Redesigning an antibody Fv against an HTH hxlR-type protein

The target was a bacterial HTH hxlR-type domain-containing protein: MEKKSLPKCPIEATLRMTGCKWKILIIRDLLTGTKRFGELKKSVSGITQKVLTSKLRELEEDGLIERKVYPQIPPKVEYTLTDVGYSLRPVIDCLKEWGRDYKKYTKLLERMKG

The starting Fv, with heavy (HC) and light (LC) chains each numbered sequentially, was: VH: EVQLVQSGPELKKPGASVKVSCKASGYTFTKHVMNWVRQAPGQGLEWMGWILTSTGEPTYADDFKGRFVFSLDTSVSTAYLQISSLKAEDTAVYYCEREGFDQNWGQGTLVTVSS VL: DIQVTQSPSSLSASVGDRVTITCITSTDEDYVVNWYQQKPGKVPKLLISGTSNLQPGVPSRFSGSGSGTDFTLTISSLQPEDVATYYCLQVGYLPYTFGQGTKVEIK

Co-folded model of the target and the binder:
């Protein structure tokens, strides 16, 4: 029986914060620096404007990113990771490493089909 | 207005210690990672690592694991770099740099190590 | 320990020339680089983030491209104010790693 607002399992708690591929990919891209909306839409392949807007709002509400509006003409809007967002760096790096190794494995399996 | 103001130049002997400060203003200090970058005289830039300002958890590049320690005092919005057992090759300008929107750099602190 | 090698280490070109600086990472990783400009006695300035994203206020003659292990910074028409040392920084994996720098001069 759970009495906590967050799951006891640390992995489950992490998945609540990063809970879809879109959030993970947005974080991945912001790890390389501050970006505008259009830059993120271009770099996160296949994301729609509606989904990107929704996920950026969720990430901002969760304290993983900041949004800054510059008072100029036309207005500039930028997104950057907070330091809590940057603390996900080791998680992102582990996902990249595992994915890379799996790609090598799938190429080996294709060669063995011959 | 974001500013990073570093402590003044230091002249030290081999074996001594030094603590460089980087006082931040114009933003929420605990929301942005602080990087440290070294540049030896006439040489290129070296990323030393960063410190998470919300937790104080540091990450060091391989060459800087050991004698180099990052720390914080959040009550005065200040990051610190401490170098122990100074060597002549530690002579360099040390920069703090805020991760974030405008990538603000401190002015640099020259540390000179000579006998 | 990742290595990041810039090429050339220095170059001299005429005003109006196209200049290309290459940054090569030592492993076949999915790296991303940022590009910095440093003029003598000044702090570094970010030009390009995320391999190709031109920073605000940076002239459009600067561009970045690349993937895998090979990354380039291009100045389409070199100007006198572009005399500086240029650094790439790989930001795809911790620890971040600077290239050794490329000094650009005018003939």
């Amino acid at each position: 029986m759970e009495k906590k607002s967050l799951p006891k399992c640390p992995i489950e708690a992490t998945l609540r914060m990063t809970g879809c591929k879109w959030k993970i990919l947005i974080i991945r891209d912001l790890l390389t620096g501050t970006k505008r909306f259009g830059e993120l839409k271009k770099s996160v392949s296949g994301i729609t404007q509606k989904v990107l807007t929704s996920k950026l709002r969720e990430l901002e509400e969760d304290g993983l990113i900041e949004r800054k509006v510059y008072p100029q003409i036309p207005p500039k809007v930028e997104y950057t990771l907070t330091d809590v967002g940057y603390s996900l760096r080791p998680v992102i790096d582990c996902l990249k490493e595992w994915g890379r190794d799996y790609k090598k494995y799938t190429k080996l399996l294709e060669r063995m089909k011959g | 207005e974001v500013q990073l103001v570093q402590s003044g130049p230091e002249l030290k002997k081999p074996g001594a210690s030094v603590k460089v400060s980087c006082k931040a203003s114009g933003y929420t200090f605990t929301k942005h990672v602080m990087n440290w970058v070294r540049q030896a005289p006439g040489q290129g830039l070296e990323w030393m690592g960063w410190i998470l300002t919300s937790t104080g958890e540091p990450t060091y590049a391989d060459d800087f694991k050991g004698r180099f320690v990052f720390s914080l005092d959040t009550s005065v919005s200040t990051a610190y770099l401490q170098i122990s057992s100074l060597k002549a090759e530690d002579t360099a300008v040390y920069y703090c740099e805020r991760e974030g929107f405008d990538q603000n750099w401190g002015q640099g602190t020259l540390v000179t190590v000579s006998s | 320990d990742i290595q990041v090698t810039q090429s050339p280490s220095s170059l001299s070109a005429s005003v109006g020339d196209r200049v290309t600086i290459t940054c090569i990472t030592s492993t076949d990783e999915d790296y991303v680089v940022n590009w910095y400009q440093q003029k003598p006695g000044k702090v570094p300035k970010l030009l390009i983030s995320g391999t190709s994203n031109l920073q605000p206020g940076v002239p459009s003659r600067f561009s970045g491209s690349g993937s895998g292990t090979d990354f380039t910074l291009t100045i389409s028409s070199l100007q006198p104010e572009d005399v500086a040392t240029y650094y790439c920084l790989q930001v795809g994996y911790l620890p971040y790693t600077f290239g050794q720098g490329t000094k650009v001069e005018i003939k």

All structures and outcomes here were computed, and none has been tested by experiment.

The first trial paired HC G100->P with LC Y93->F, and it ranked far lower than the start. HC G100, in CDR-H3, had made a backbone hydrogen bond to target T34. LC Y93, in CDR-L3, had rested on target D93 and K96 and hydrogen-bonded to R100. Proline restricts the backbone and phenylalanine lacks the hydroxyl, but the variant had no reliable placement to show which mattered.

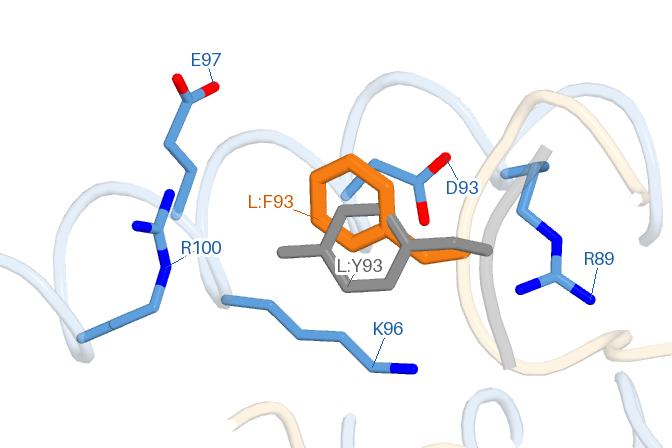
LC Y93->F near target D93, K96 and R100, with the old side chain gray, the new one orange and target residues blue. Dashes in these pictures mark polar contacts in a single prediction; the text goes by what most predictions agree on, which may be fewer bonds.

HC V33->R with HC G100->N was a large predicted loss. The valine, in CDR-H1, had sat against target D83 and Y86. Both substitutions added bulk and may have crowded the interface, though the new complex was too uncertain to tell.

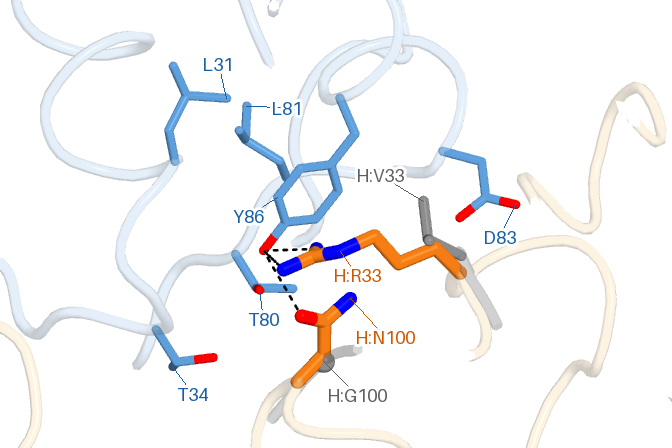
HC V33->R and G100->N near target T34, D83 and Y86.

Next came HC L52->A, LC Y93->P and LC Y96->F, which together ranked lower. HC L52, in CDR-H2, had covered target D83 and S87, while LC Y96, in CDR-L3, had hydrogen-bonded to target R89. The changes removed packing surface and hydroxyl groups, and again no dependable pose emerged.

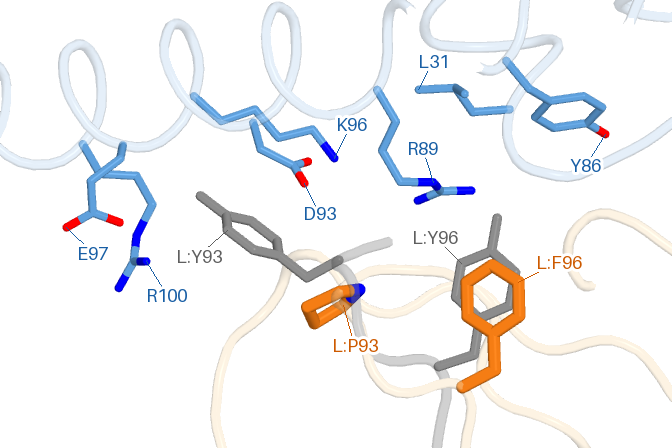
LC Y93->P and Y96->F near target R89, D93, K96 and R100.

HC G100->D with HC F101->I was predicted to bind far worse. The phenylalanine had spread over the target's strands, at E66 to K68 and E78 to T80. Isoleucine probably could not replace that flat ring, and aspartate brought charge toward an already acidic area, but the variant's own contacts were unresolved.

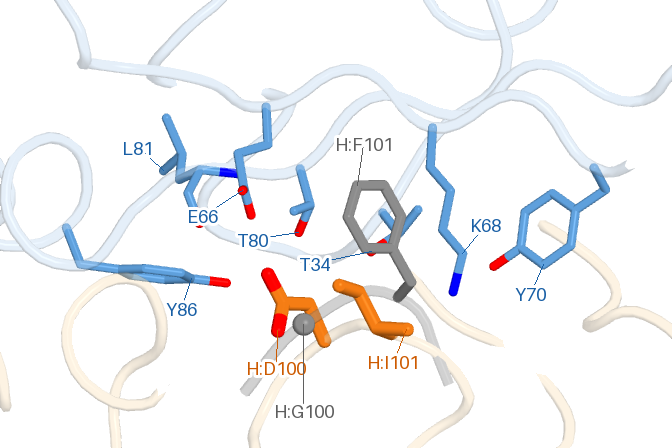
HC F101->I and G100->D, laid onto the earlier design's pose, near target T34, E66, K68 and T80.

HC Q103->Y with LC G92->W was a predicted gain. In CDR-H3, the glutamine had made no lasting contact, whereas tyrosine hydrogen-bonded to the backbone of target T34. In CDR-L3, tryptophan kept the glycine's backbone bonds to target R89 and K96 and added packing against R28, T32 and K96. The long stems of arginine and lysine make good surfaces for an aromatic ring. HC F101 also took over the T34 backbone bond from HC G100. This became the working design.

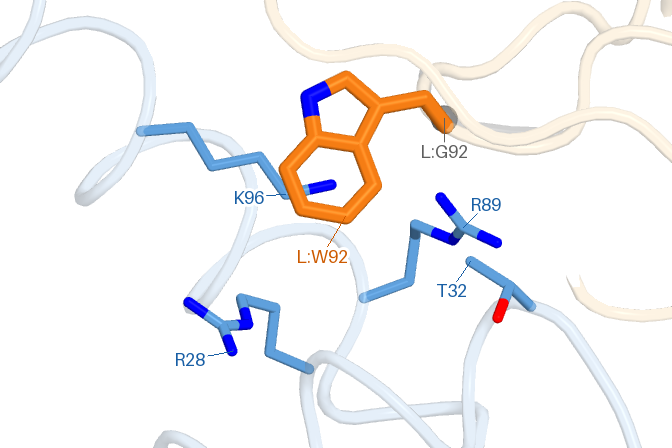
LC G92->W among target R28, T32, R89 and K96.

HC T30->A with LC W92->F was expected to hurt. The CDR-H1 position only grazed target D83 with either residue. Phenylalanine still lay against target K96 but lost the backbone bond to it, along with the packing on R28 and T32, suggesting that the smaller ring could not span the site.

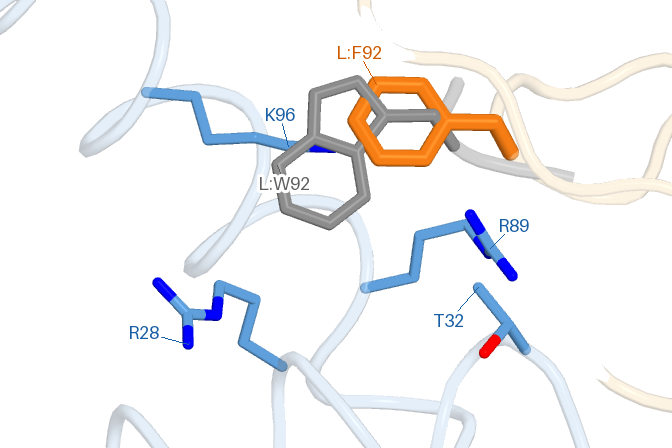
LC W92->F among target R28, T32, R89 and K96.

The combination of HC S54->R, HC Y103->T and LC V32->N ranked lower. Arginine in CDR-H2 kept the backbone bond to target D83 but traded serine's side-chain bond for packing on V84. Threonine no longer reached target T34. Asparagine in CDR-L1 touched target T32 as valine had, although LC W92 slipped off that residue.

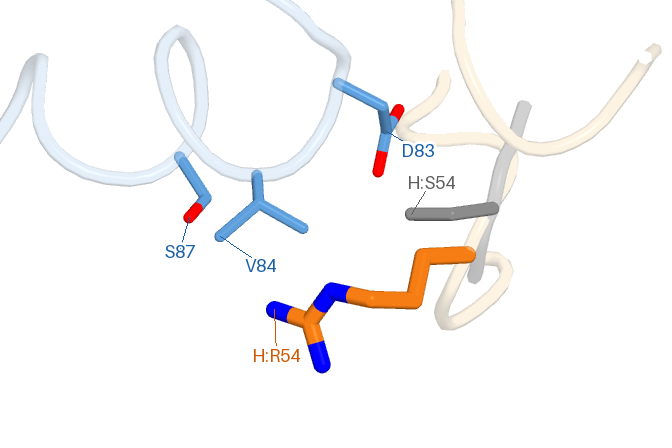
HC S54->R near target D83, V84 and S87.

A large predicted loss followed from HC Y103->W with LC N34->Y. Tryptophan gave up the bond to target T34 and found no stable replacement. The new CDR-L1 tyrosine packed against target T32 and bonded to its backbone, where asparagine had hardly reached. That looks favorable in isolation, so the contacts only partly explained the size of the drop.

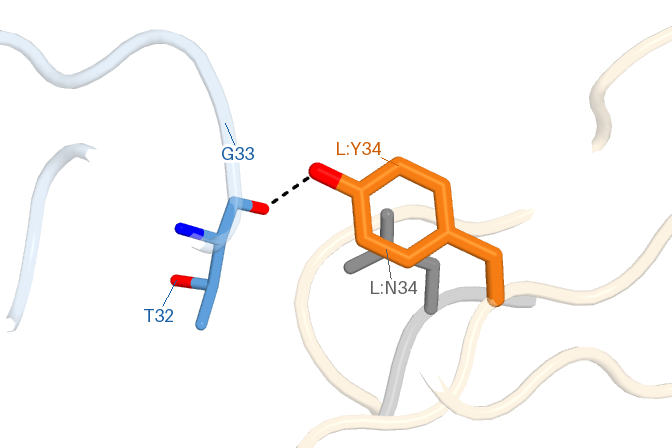
LC N34->Y near target T32 and G33.

HC T53->P with HC G100->L ranked far lower. Proline, which has no backbone NH, merely leaned on target D83 where threonine had made a backbone hydrogen bond. Leucine made no lasting contact, and neighboring HC F101 lost its packing on target T34, E66 and E78. A side chain at HC 100 may have disturbed the loop.

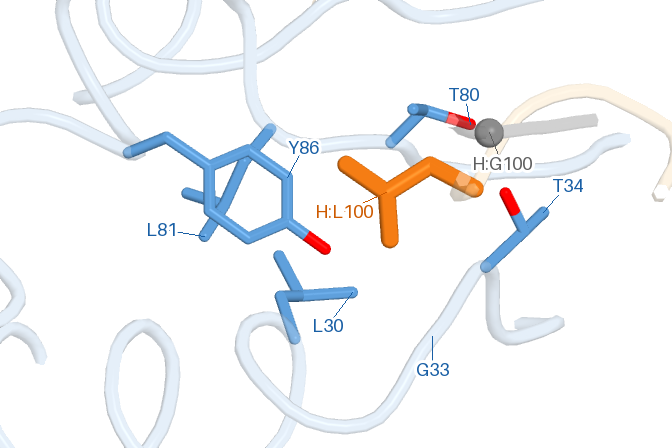
HC G100->L near target T34, T80 and Y86.

LC E29->F, LC N53->E and LC Y96->F were together predicted to bind much worse. In CDR-L1, a salt bridge to target R100 gave way to packing. In CDR-L2, glutamate gained a salt bridge to target K35 but sat close to E39, a like charge that the neutral asparagine had simply rested against. LC F96 stayed on target R89 without the hydrogen bond. Any of these could have contributed.

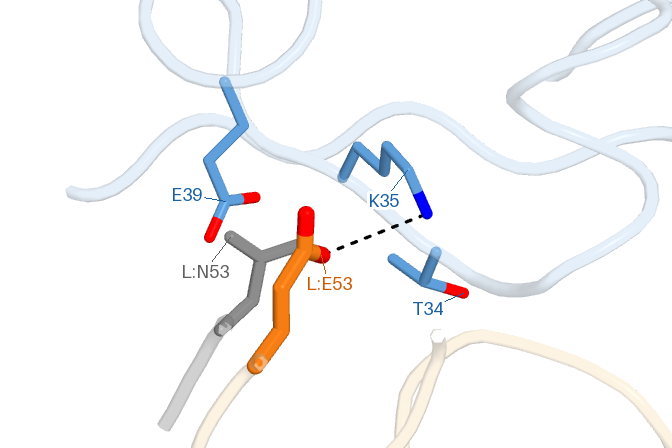
LC N53->E near target K35 and E39.

HC K31->R with HC H32->Y left the ranking about level. In CDR-H1, arginine kept the backbone bond to target D83 and added a salt bridge to E66, while tyrosine lost histidine's hydrogen bond to E66. The two may have offset each other, and neither was kept.

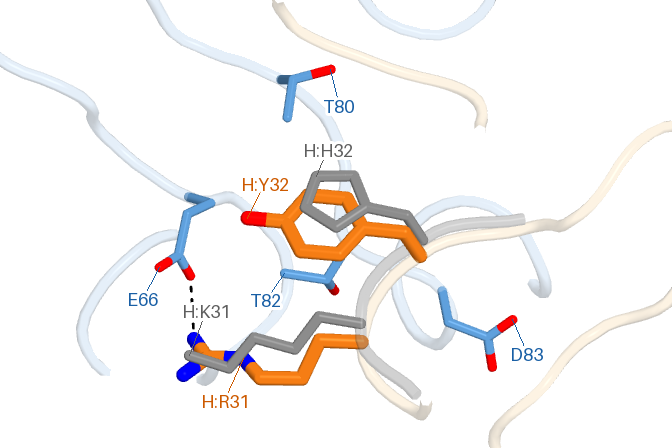
HC K31->R and H32->Y near target E66, T80 and D83.

LC Y93->G with LC Y96->H was expected to hurt badly. Glycine gave up the contacts with target D93, K96 and R100, and histidine did not hold R89. LC W92 also lost its backbone bond to target K96. CDR-L3 seemed to need substantial side chains to stay seated on this helix.

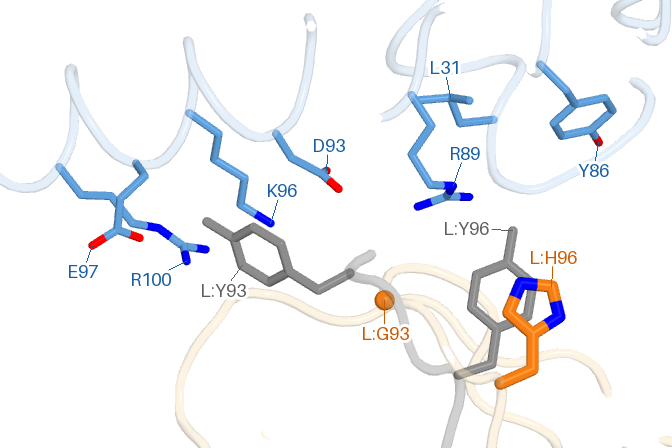
LC Y93->G and Y96->H near target R89, D93, K96 and R100.

In CDR-L2, LC G50->Y with LC N53->S ranked lower. Tyrosine packed against target T32, K35 and S43, far more than glycine had touched, and serine hydrogen-bonded to E39. These added contacts did not account for the result.

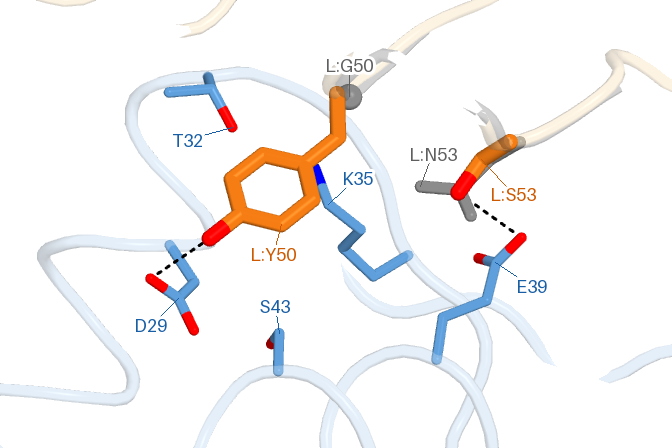
LC G50->Y and N53->S near target T32, K35, E39 and S43.

HC E99->I with HC D102->H, both in CDR-H3, made little predicted difference. Isoleucine kept glutamate's packing on target Y86 without the hydrogen bond. Histidine removed a negative charge near target E78 and bonded to Y70, while HC Y103 lost its bond to target T34. The working design was unchanged.

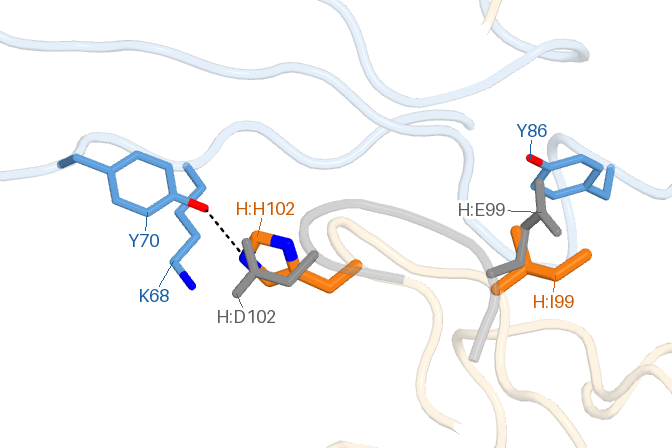
HC D102->H and E99->I near target K68, Y70 and Y86.

HC W50->Y with HC S54->G, both in CDR-H2, was predicted to bind better. Tryptophan had packed on target Y86, whereas tyrosine hydrogen-bonded to R89 and HC L52 picked up the Y86 contact. Glycine retained only the backbone bond to target D83, so serine's hydroxyl appeared dispensable. HC D102 formed a salt bridge with target K68, while LC V91 and W92 lost their backbone bonds to target R89. Both substitutions were carried forward.

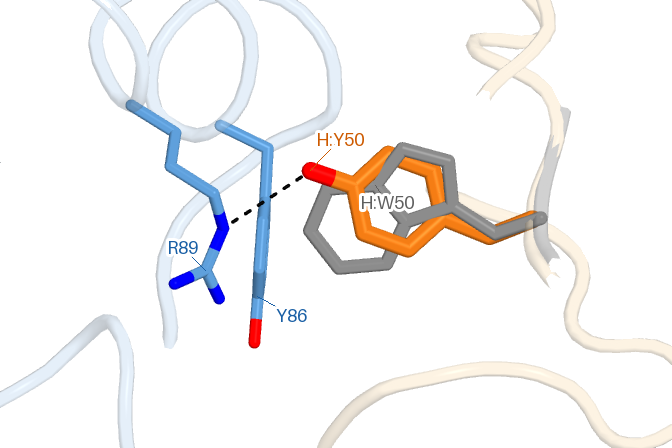
HC W50->Y near target Y86 and R89.

HC L52->I with LC E29->G was a predicted loss. Isoleucine still covered target D83 and Y86 but missed S87, and HC T53 lost its hydrogen bonds to target D83, perhaps because branching near the backbone shifted the loop. Glycine also removed the salt bridge to target R100.

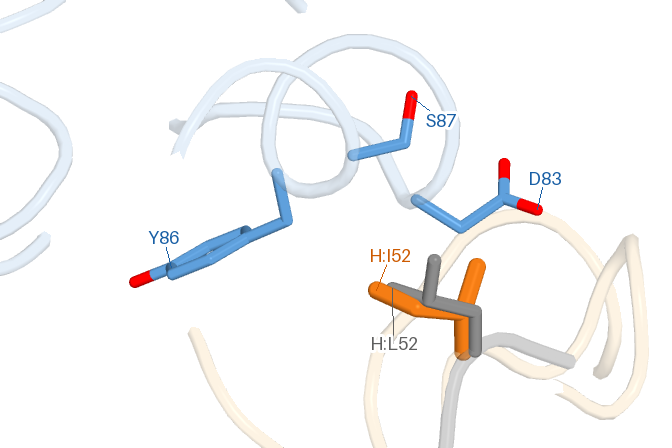
HC L52->I near target D83, Y86 and S87.

HC E99->L, LC E29->Q and LC Y93->L together ranked higher. HC L99 packed on target Y86 without glutamate's hydrogen bond, possibly sparing the cost of burying a charge. LC Q29 gave up the salt bridge to target R100, and LC L93 packed on target D93 and K96 without tyrosine's bond to R100. HC Y103 gained a further hydrogen bond to target T34. No substitution could be credited alone, and all three joined the working design.

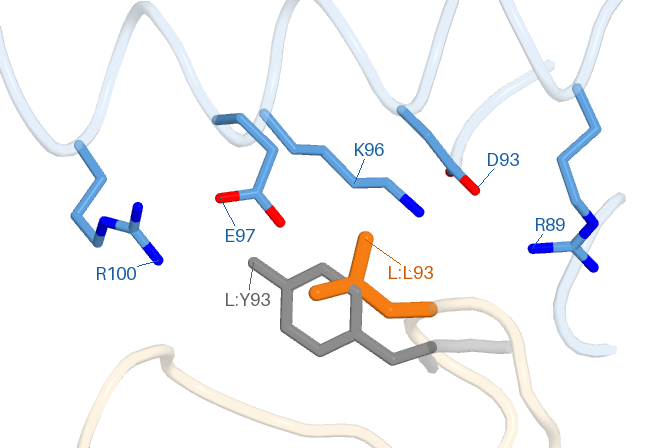
LC Y93->L near target D93, K96 and R100.

HC G100->N with LC Q29->E was predicted to bind worse. Glutamate restored the salt bridge to target R100, but asparagine only brushed target T34, E66 and T80. HC F101 and Y103 each lost a hydrogen bond to target T34, and LC L93 left target D93. A disturbed CDR-H3 was a plausible cause.

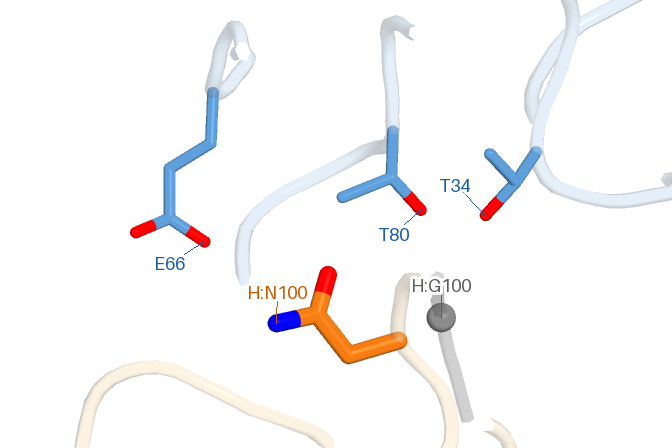
HC G100->N near target T34, E66 and T80.

The best design ranked far higher than the start and had a confidently predicted interface. It carried HC W50->Y, S54->G, E99->L and Q103->Y, with LC E29->Q, G92->W and Y93->L: VH: EVQLVQSGPELKKPGASVKVSCKASGYTFTKHVMNWVRQAPGQGLEWMGYILTGTGEPTYADDFKGRFVFSLDTSVSTAYLQISSLKAEDTAVYYCERLGFDYNWGQGTLVTVSS VL: DIQVTQSPSSLSASVGDRVTITCITSTDQDYVVNWYQQKPGKVPKLLISGTSNLQPGVPSRFSGSGSGTDFTLTISSLQPEDVATYYCLQVWLLPYTFGQGTKVEIK

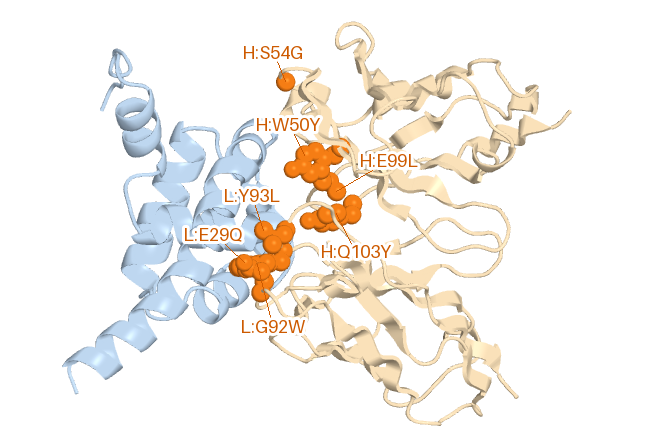
The final complex, with the target pale blue, the binder pale orange and side chains that differ from the start as orange spheres.

Against this target, the predictions favored aromatic residues in well-defined places: phenylalanine at HC 101 over the strands bearing target E66, K68, E78 and T80, tyrosine at HC 103 bonding to target T34, and tryptophan at LC 92 against target R28 and K96. Tyrosines at HC 50 and LC 96 offered hydroxyls to target R89. Leucines suited HC 52 and 99 around target Y86, and LC 93 against target D93 and K96. Target D83 was held largely by backbone bonds from HC 31, 53 and 54, while HC D102 and LC D28 supplied acids for target K68 and R100.

The predictions argued against replacing HC G100 or LC Y96, putting proline at HC 53, or placing an acid beside target E39, though each was tried only alongside other substitutions. They also gave no reason to chase every possible contact, since designs with extra bulk at LC 34 or LC 50 touched more of the target there and still ranked lower.